# Mutating a nanobody against an SRPBCC family protein

The target is an SRPBCC family protein from Actinomycetota.

Target sequence: MTSVEISRTLVKSPPELWSELQGDRLTEAVDGRITESSEPERTLAWAGRGASGTVRLESSSWGTKVTLTAEIEEQVADVGLWERMRGMQPPPPRAPEVERRLEALLDELGQAHKQPFTRD

Starting nanobody, numbered sequentially along the chain: EVQLVESGGGLVQPGGSLTLSCAASGFGVSGHLMAWYRQAPGKKRELVAYIFSEDIKRYMDSVKGRFTISRDNAKNSVYLQMNSLRAEDTAVYYCAKARGGAQIVDEKGFNYWGQGTLVTVSS

Predicted structure:
Amino acid sequence: MTSVEISRTLVKSPPELWSELQGDRLTEAVDGRITESSEPERTLAWAGRGASGTVRLESSSWGTKVTLTAEIEEQVADVGLWERMRGMQPPPPRAPEVERRLEALLDELGQAHKQPFTRD
Amino acid sequence: EVQLVESGGGLVQPGGSLTLSCAASGFGVSGHLMAWYRQAPGKKRELVAYIFSEDIKRYMDSVKGRFTISRDNAKNSVYLQMNSLRAEDTAVYYCAKARGGAQIVDEKGFNYWGQGTLVTVSS
Repeated sequence: MTSVEISRTLVKSPPELWSELQGDRLTEAVDGRITESSEPERTLAWAGRGASGTVRLESSSWGTKVTLTAEIEEQVADVGLWERMRGMQPPPPRAPEVERRLEALLDELGQAHKQPFTRD
Repeated sequence: EVQLVESGGGLVQPGGSLTLSCAASGFGVSGHLMAWYRQAPGKKRELVAYIFSEDIKRYMDSVKGRFTISRDNAKNSVYLQMNSLRAEDTAVYYCAKARGGAQIVDEKGFNYWGQGTLVTVSS
């Protein structure tokens, strides 16, 4: 079990970010679903394939801090097997991919509204 | 190629004023989050102010009321007007651009930095 925590301070209000997190963006990023939601606490919990985590929004003097956590179940092959069988590749660690997807989520949440939402 | 070039630093007495300029090329400053950071010798680089639009500007507490961040889209430049300068304002000042379209103010969210301009406030 590997833990990941990343955060960024975004120039968006907590209500704006909360609204964006209610869409498909979060669930697609984590390949899962929202399992708990508390608007007063500005926290979400999610669960996906072999991973679970949280999203938390906090006001700060510079903006809104968004903290993402994840607990990732690693299906790591025996290290000794990997070393003995040079031609066999162990399954890749899942934590780096999950972290990359969470970072991409933060990048998407941090996107400026260059094109108005009213386009559709 | 994105480039940021700071200018306007110098030696000034306490209580004096300076205007820092950041000339941008390779992108338009309009629609991008731009920031001023500073770093005193032996200290961690710290956010001083940022501007995303005329309505979205913020300042560190110790410079509020003394510093003003602004931009001129026609000149593709960002400015920091520094008034009532104090010895603790002595630092190298850096202009920074956030990743394209990002509204992220953490230092890691800035992908282009100028070379800096030195401000010295001394009696």

All structures and binding changes here are computed predictions, and none has been confirmed by measurement.

## Candidate 1: G28T

Is binding gained or reduced with G28T in the nanobody's CDR1?

Result: Gained, according to the prediction.

The starting nanobody cannot be placed reliably on the target, so there are no earlier contacts to compare. Thr28 makes no consistent contact itself, which leaves the gain unexplained. This candidate becomes the parent, the design that new mutations are made in and judged against.

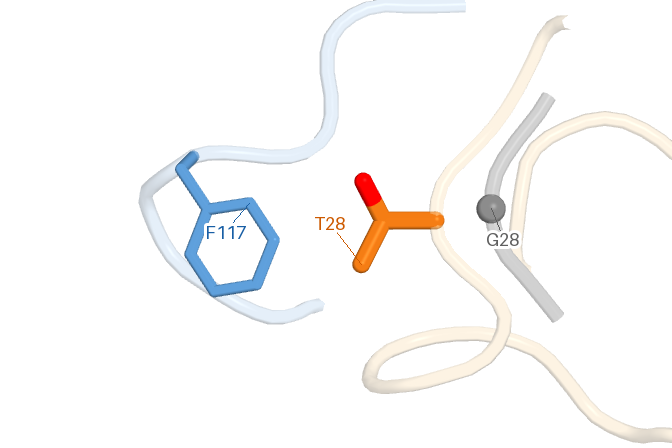
G28T, with the old side chain in gray, the new one in orange and the target's Phe117 in blue. Only one of the repeated predictions is pictured each time, with dashes for its possible hydrogen bonds; some don't hold up in repeat predictions, and the text doesn't count them.

## Candidate 2: V105Y

Would V105Y in CDR3 count as an affinity-maturing mutation?

Result: No, it sharply erodes predicted affinity.

Val105 lies against Thr9 in a target strand, and their backbones share a hydrogen bond. With tyrosine here, the nanobody no longer has a dependable modelled position, perhaps because the ring is too large to let the backbones meet. Val105 stays.

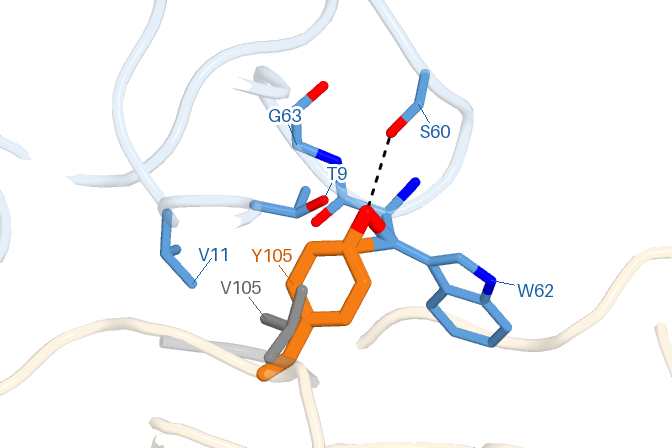
V105Y with the target's Thr9, Val11, Ser60, Trp62 and Gly63.

## Candidate 3: A102Y

Does A102Y in CDR3 improve binding to the target?

Result: No, it is predicted to be roughly neutral.

Ala102 only grazes the target's Gly110 and Gln111, while tyrosine rests against both and reaches Asp107. Meanwhile, the nanobody's Arg58 loses its hydrogen bond to the backbone of target Ser61, which may offset the added packing. The parent keeps alanine.

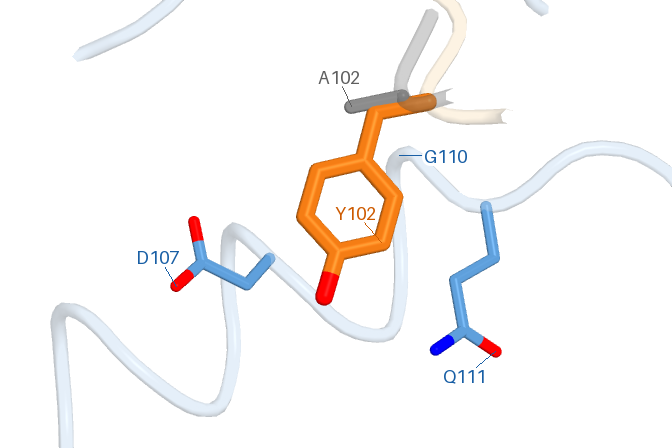
A102Y with the target's Asp107, Gly110 and Gln111.

## Candidate 4: Q103L

What happens to binding when CDR3 carries Q103L?

Result: Predicted binding improves greatly.

Gln103 forms backbone hydrogen bonds with the target's Val11 and Gly110, but packs only against Val11. Leucine keeps all of this and extends the packing to target Lys12 and Ala112. A nonpolar side chain probably suits valine, alanine and the hydrocarbon stem of lysine better than a polar amide does. Although the nanobody's Leu33 slips back from Val11, this candidate becomes the parent.

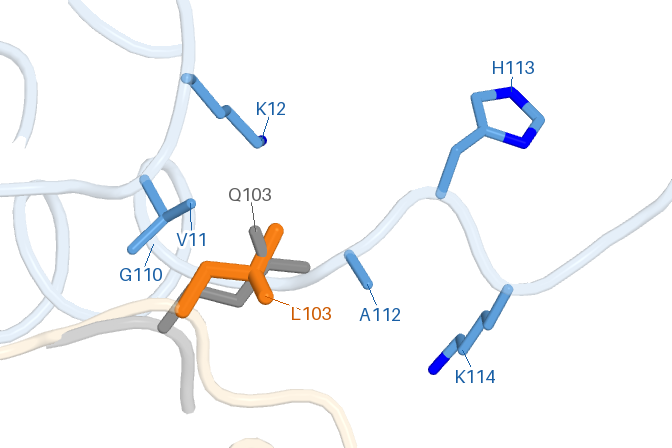
Q103L among target residues including Val11, Lys12, Gly110 and Ala112.

## Candidate 5: A102G

Does A102G in CDR3 loosen the nanobody's hold on the target?

Result: No, the modelled hold is essentially unaffected.

Like alanine, glycine just brushes the target's Gly110 and Gln111. Elsewhere, nanobody Leu33 regains its packing on target Val11, while nanobody Lys108 comes near another positive charge, target Arg8. With glycine, alanine and tyrosine faring alike, side-chain size seems to matter little here. The mutation is not kept.

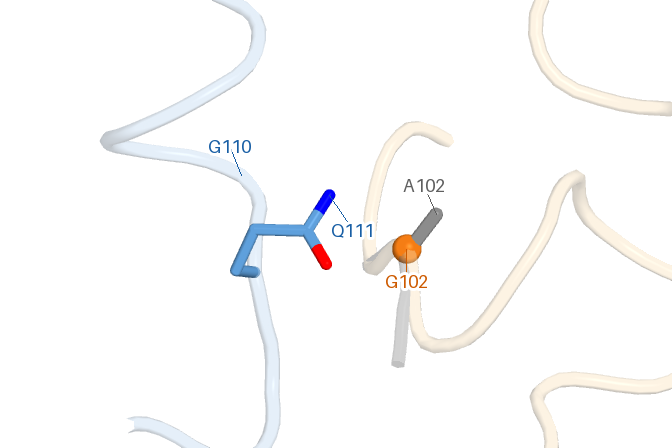
A102G with the target's Gly110 and Gln111.

## Candidate 6: G101N

Is binding gained or reduced with G101N in CDR3?

Result: Neither; computed binding is about the same.

Gly101 hydrogen-bonds to the target's Ala112, backbone to backbone. Asparagine preserves that bond and adds no new contact, so the unchanged outcome fits. Glycine stays in the parent.

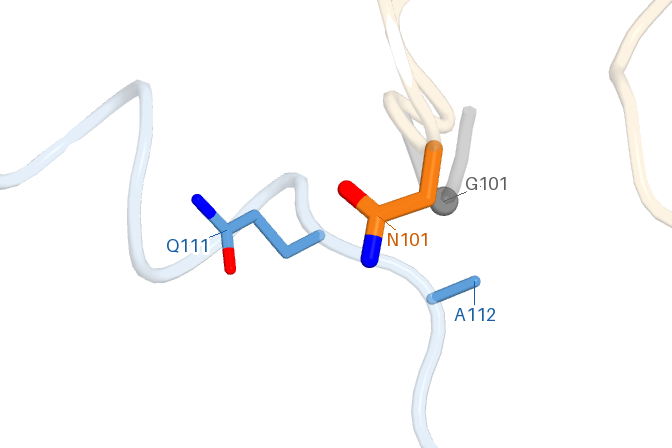
G101N with the target's Gln111 and Ala112.

## Candidate 7: G101P

Would G101P mature the nanobody's affinity?

Result: No, affinity is expected to fall.

The backbone bond to target Ala112 survives, so the contacts do not explain the loss. Proline's ring restricts the backbone and may strain a loop shape that glycine and asparagine can adopt. The parent is unchanged.

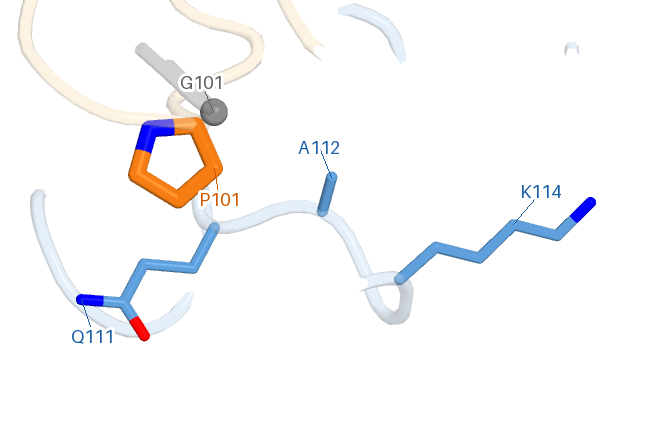
G101P with the target's Gln111, Ala112 and Lys114.

## Candidate 8: G101L

Does G101L improve binding?

Result: No, it makes predicted binding worse.

Again the bond to target Ala112 persists. Nanobody Leu33 settles on target Val11 and nanobody Lys108 nears target Arg8, but both shifts also accompany the neutral A102G. One reading fits every variant at 101: the loop may need backbone angles that come more easily to glycine and asparagine than to proline or leucine. Gly101 is retained.

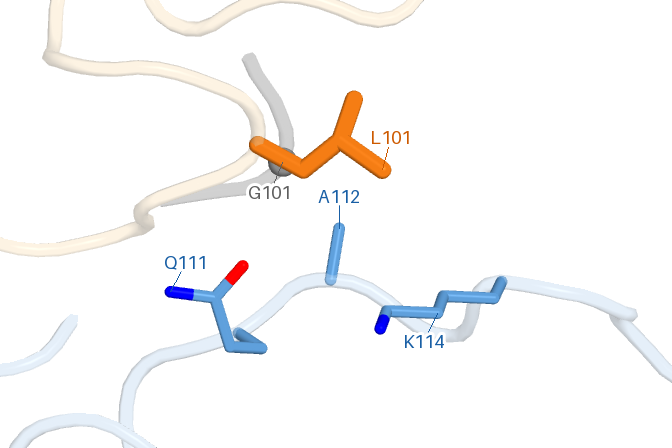
G101L with the target's Gln111, Ala112 and Lys114.

## Candidate 9: R58Y

What happens to binding when CDR2 carries R58Y?

Result: Binding is predicted to deteriorate severely.

Arg58 hydrogen-bonds to the backbone of Ser60 and Ser61 in a target loop and lies against the neighboring Trp62. The tyrosine variant yields no trustworthy arrangement of the complex. A rigid ring with one hydroxyl probably cannot replace arginine's flexible reach and multiple hydrogen-bond donors. Arg58 stays.

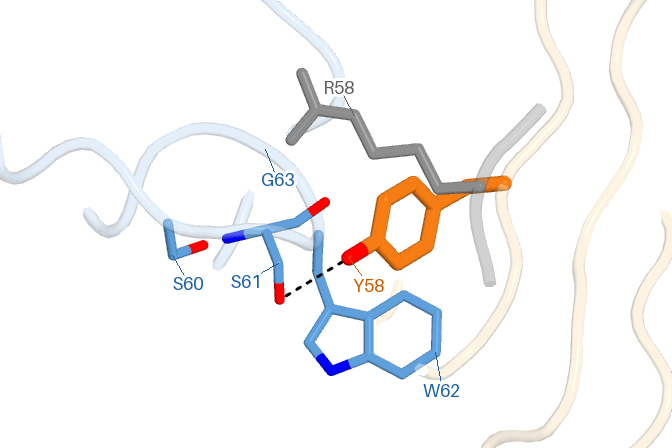
R58Y with the target's Ser60, Ser61, Trp62 and Gly63.

## Candidate 10: D106Y

Does D106Y in CDR3 reduce how well the nanobody holds on?

Result: Yes, the predicted hold is reduced.

Asp106 sits against the target's Arg8 and hydrogen-bonds to the backbone of Thr9. Tyrosine loses the bond and hardly reaches Arg8, suggesting that a small acidic residue is a better neighbor for this arginine. New packing by nanobody Leu33 on target Val11, and by nanobody Val105 on target Trp62, does not compensate. The mutation is dropped.

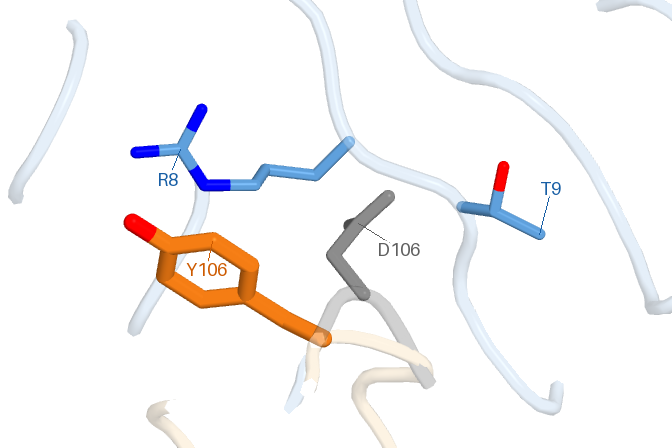
D106Y with the target's Arg8 and Thr9.

## Candidate 11: L33V

Is binding gained or reduced with L33V in CDR1?

Result: Reduced, and by a large predicted margin.

In this parent Leu33 touches the target's Val11 only lightly, and the shorter valine has no lasting target contact. The candidate suffers despite a new salt bridge between nanobody Arg99 and target Asp107. Leucine's reach may matter, though so faint a contact hardly explains so large a loss. Leu33 remains.

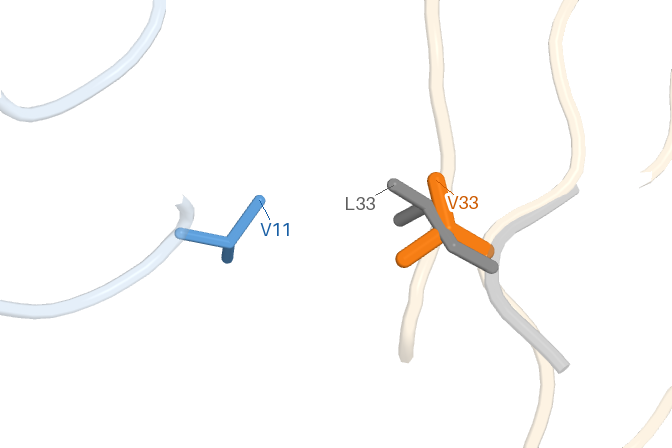
L33V with the target's Val11.

## Candidate 12: F52L

Would F52L in CDR2 count as affinity maturation?

Result: Yes, predicted affinity rises.

Phe52 skims the target's Ala112, whereas leucine skims Val11. The nanobody's Leu33 also returns to packing against Val11. The benefit may therefore be indirect, with a smaller residue at 52 letting Leu33 settle onto the target. F52L joins G28T and Q103L in the parent.

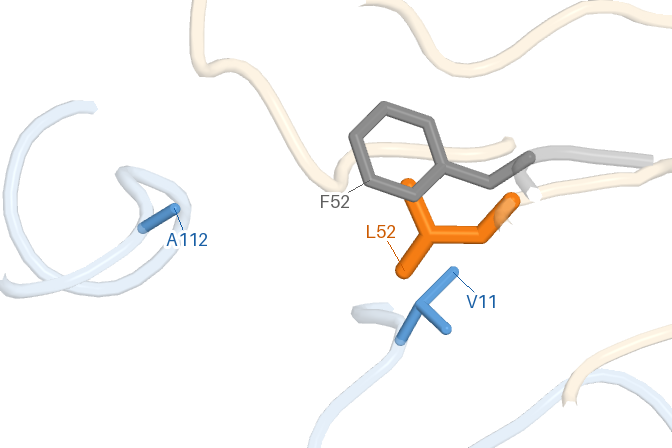
F52L with the target's Val11 and Ala112.

## Candidate 13: D106E

Does D106E in CDR3 improve binding to the target?

Result: No, computed binding gets worse.

Glutamate keeps the negative charge, the packing on target Arg8 and the hydrogen bond to the backbone of Thr9, and it adds packing on Thr9. These contacts give no reason for a loss. Since tyrosine also falls short, aspartate's compactness may be important, and the parent keeps it.

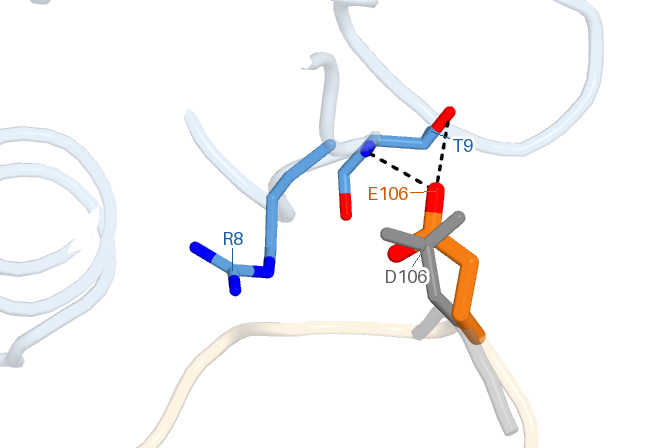
D106E with the target's Arg8 and Thr9.

## Candidate 14: L103F

What happens to binding when CDR3 carries L103F?

Result: Binding is expected to deteriorate sharply.

Phenylalanine has the same target partners as leucine: backbone bonds with Val11 and Gly110, and packing against Val11, Lys12 and Ala112. The partners alone cannot explain the drop, but a broad, flat ring may fit poorly where a branched chain sits comfortably. Leu103 stays.

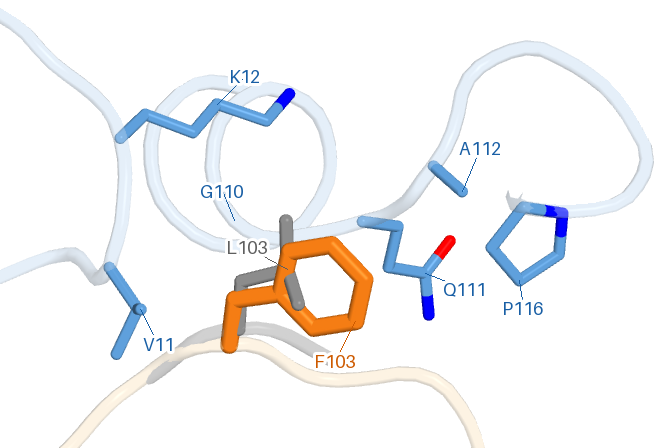
L103F among target residues including Val11, Lys12, Gly110 and Ala112.

## Candidate 15: Y59F

Does Y59F in CDR2 weaken the nanobody's grip?

Result: No, the predicted grip is about the same.

Both rings make only glancing contact with the target's Trp62, so the tyrosine hydroxyl appears to contribute little to the interface. The parent retains Tyr59.

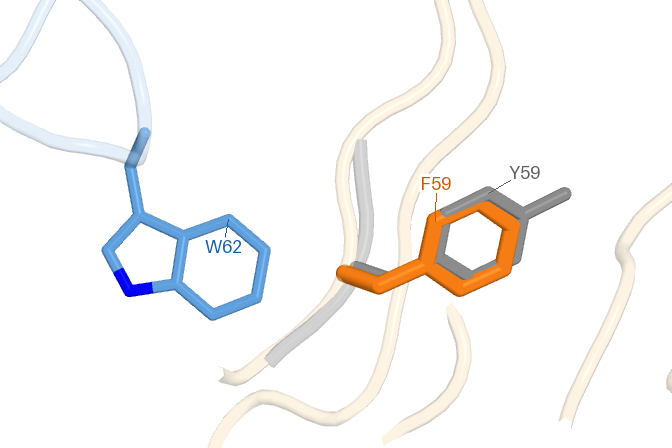
Y59F with the target's Trp62.

## Candidate 16: S30I

Is binding gained or reduced with S30I in CDR1?

Result: Reduced, according to the prediction.

Neither serine nor isoleucine keeps contact with the target. A salt bridge appears between nanobody Arg99 and target Asp107, which does not account for a loss. A bulky, nonpolar residue might alter the shape of CDR1, but that is conjecture. Ser30 stays.

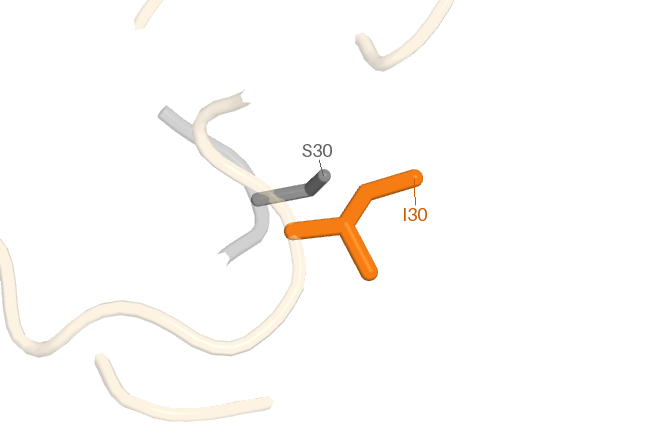
S30I, with no target residue near enough to be drawn.

## Candidate 17: V105A

Would V105A in CDR3 be an affinity-maturing mutation?

Result: No, it erodes modelled affinity.

Alanine keeps both the backbone bond and the packing with target Thr9, and nanobody Asp106 now leans on Thr9 too. Still, a lone methyl group probably fills the space less well than valine. Taken with V105Y, this suggests that a medium-sized side chain fits best. The mutation is not kept.

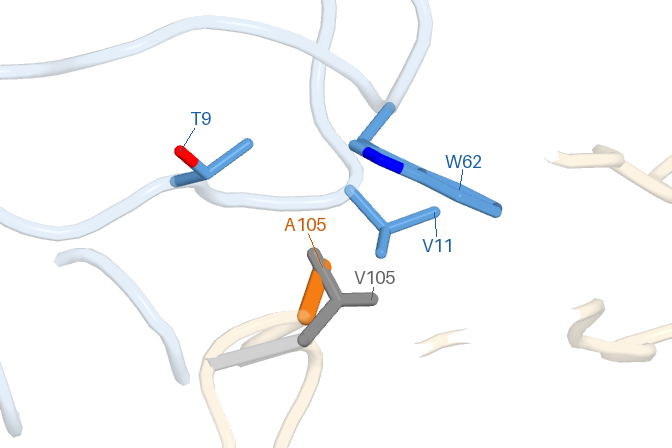
V105A with the target's Thr9, Val11 and Trp62.

## The best candidate: G28T, F52L and Q103L

The top-ranked nanobody carries G28T, F52L and Q103L. It is predicted to bind far better than the starting design, with moderate confidence in the modelled interface.

Final sequence: EVQLVESGGGLVQPGGSLTLSCAASGFTVSGHLMAWYRQAPGKKRELVAYILSEDIKRYMDSVKGRFTISRDNAKNSVYLQMNSLRAEDTAVYYCAKARGGALIVDEKGFNYWGQGTLVTVSS

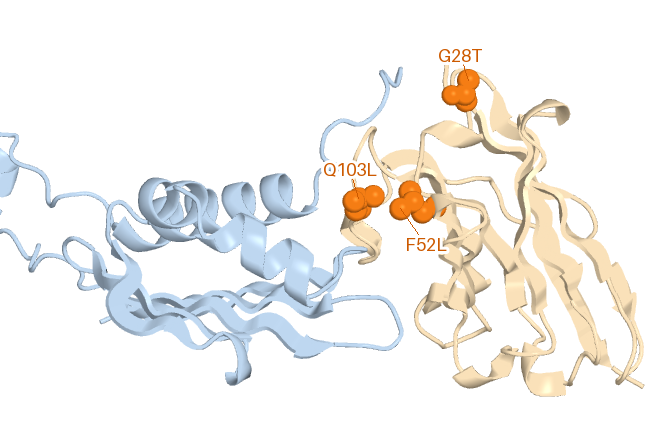
The whole final complex, with the target in pale blue, the nanobody in pale orange and the side chains that differ from the start as orange spheres.

## What this target wants from a binder

The predictions favor a CDR3 that pairs its backbone with the target's: nanobody Gly101 with target Ala112, Leu103 with Val11 and Gly110, and Val105 with Thr9. Among the side chains tried, they prefer glycine or asparagine at 101, nonpolar leucine at 103, medium-sized valine at 105 and short, acidic aspartate at 106, beside target Arg8. Three untested CDR3 residues add to the modelled interface: Ile104 packs against target Leu10, Gly100 hydrogen-bonds to target Gln111 and Asp120, and Lys97 forms a salt bridge with that same Asp120.

At the target's Trp62 loop, the predictions favor keeping nanobody Arg58, which supplies both packing and hydrogen bonding. The nanobody's Leu47, Tyr50 and Met60, also untested, gather around that tryptophan. Near target Val11, leucine is preferred at nanobody positions 33 and 52. Threonine at 28 and serine at 30 are favored too, despite making no consistent contact.

The mutations predicted to cost most are the aromatic swaps at 58, 103 and 105 and the shortening of Leu33. The predictions also argue against proline or leucine at 101, alanine at 105, larger residues at 106 and isoleucine at 30, while positions 59 and 102 tolerate the changes tried.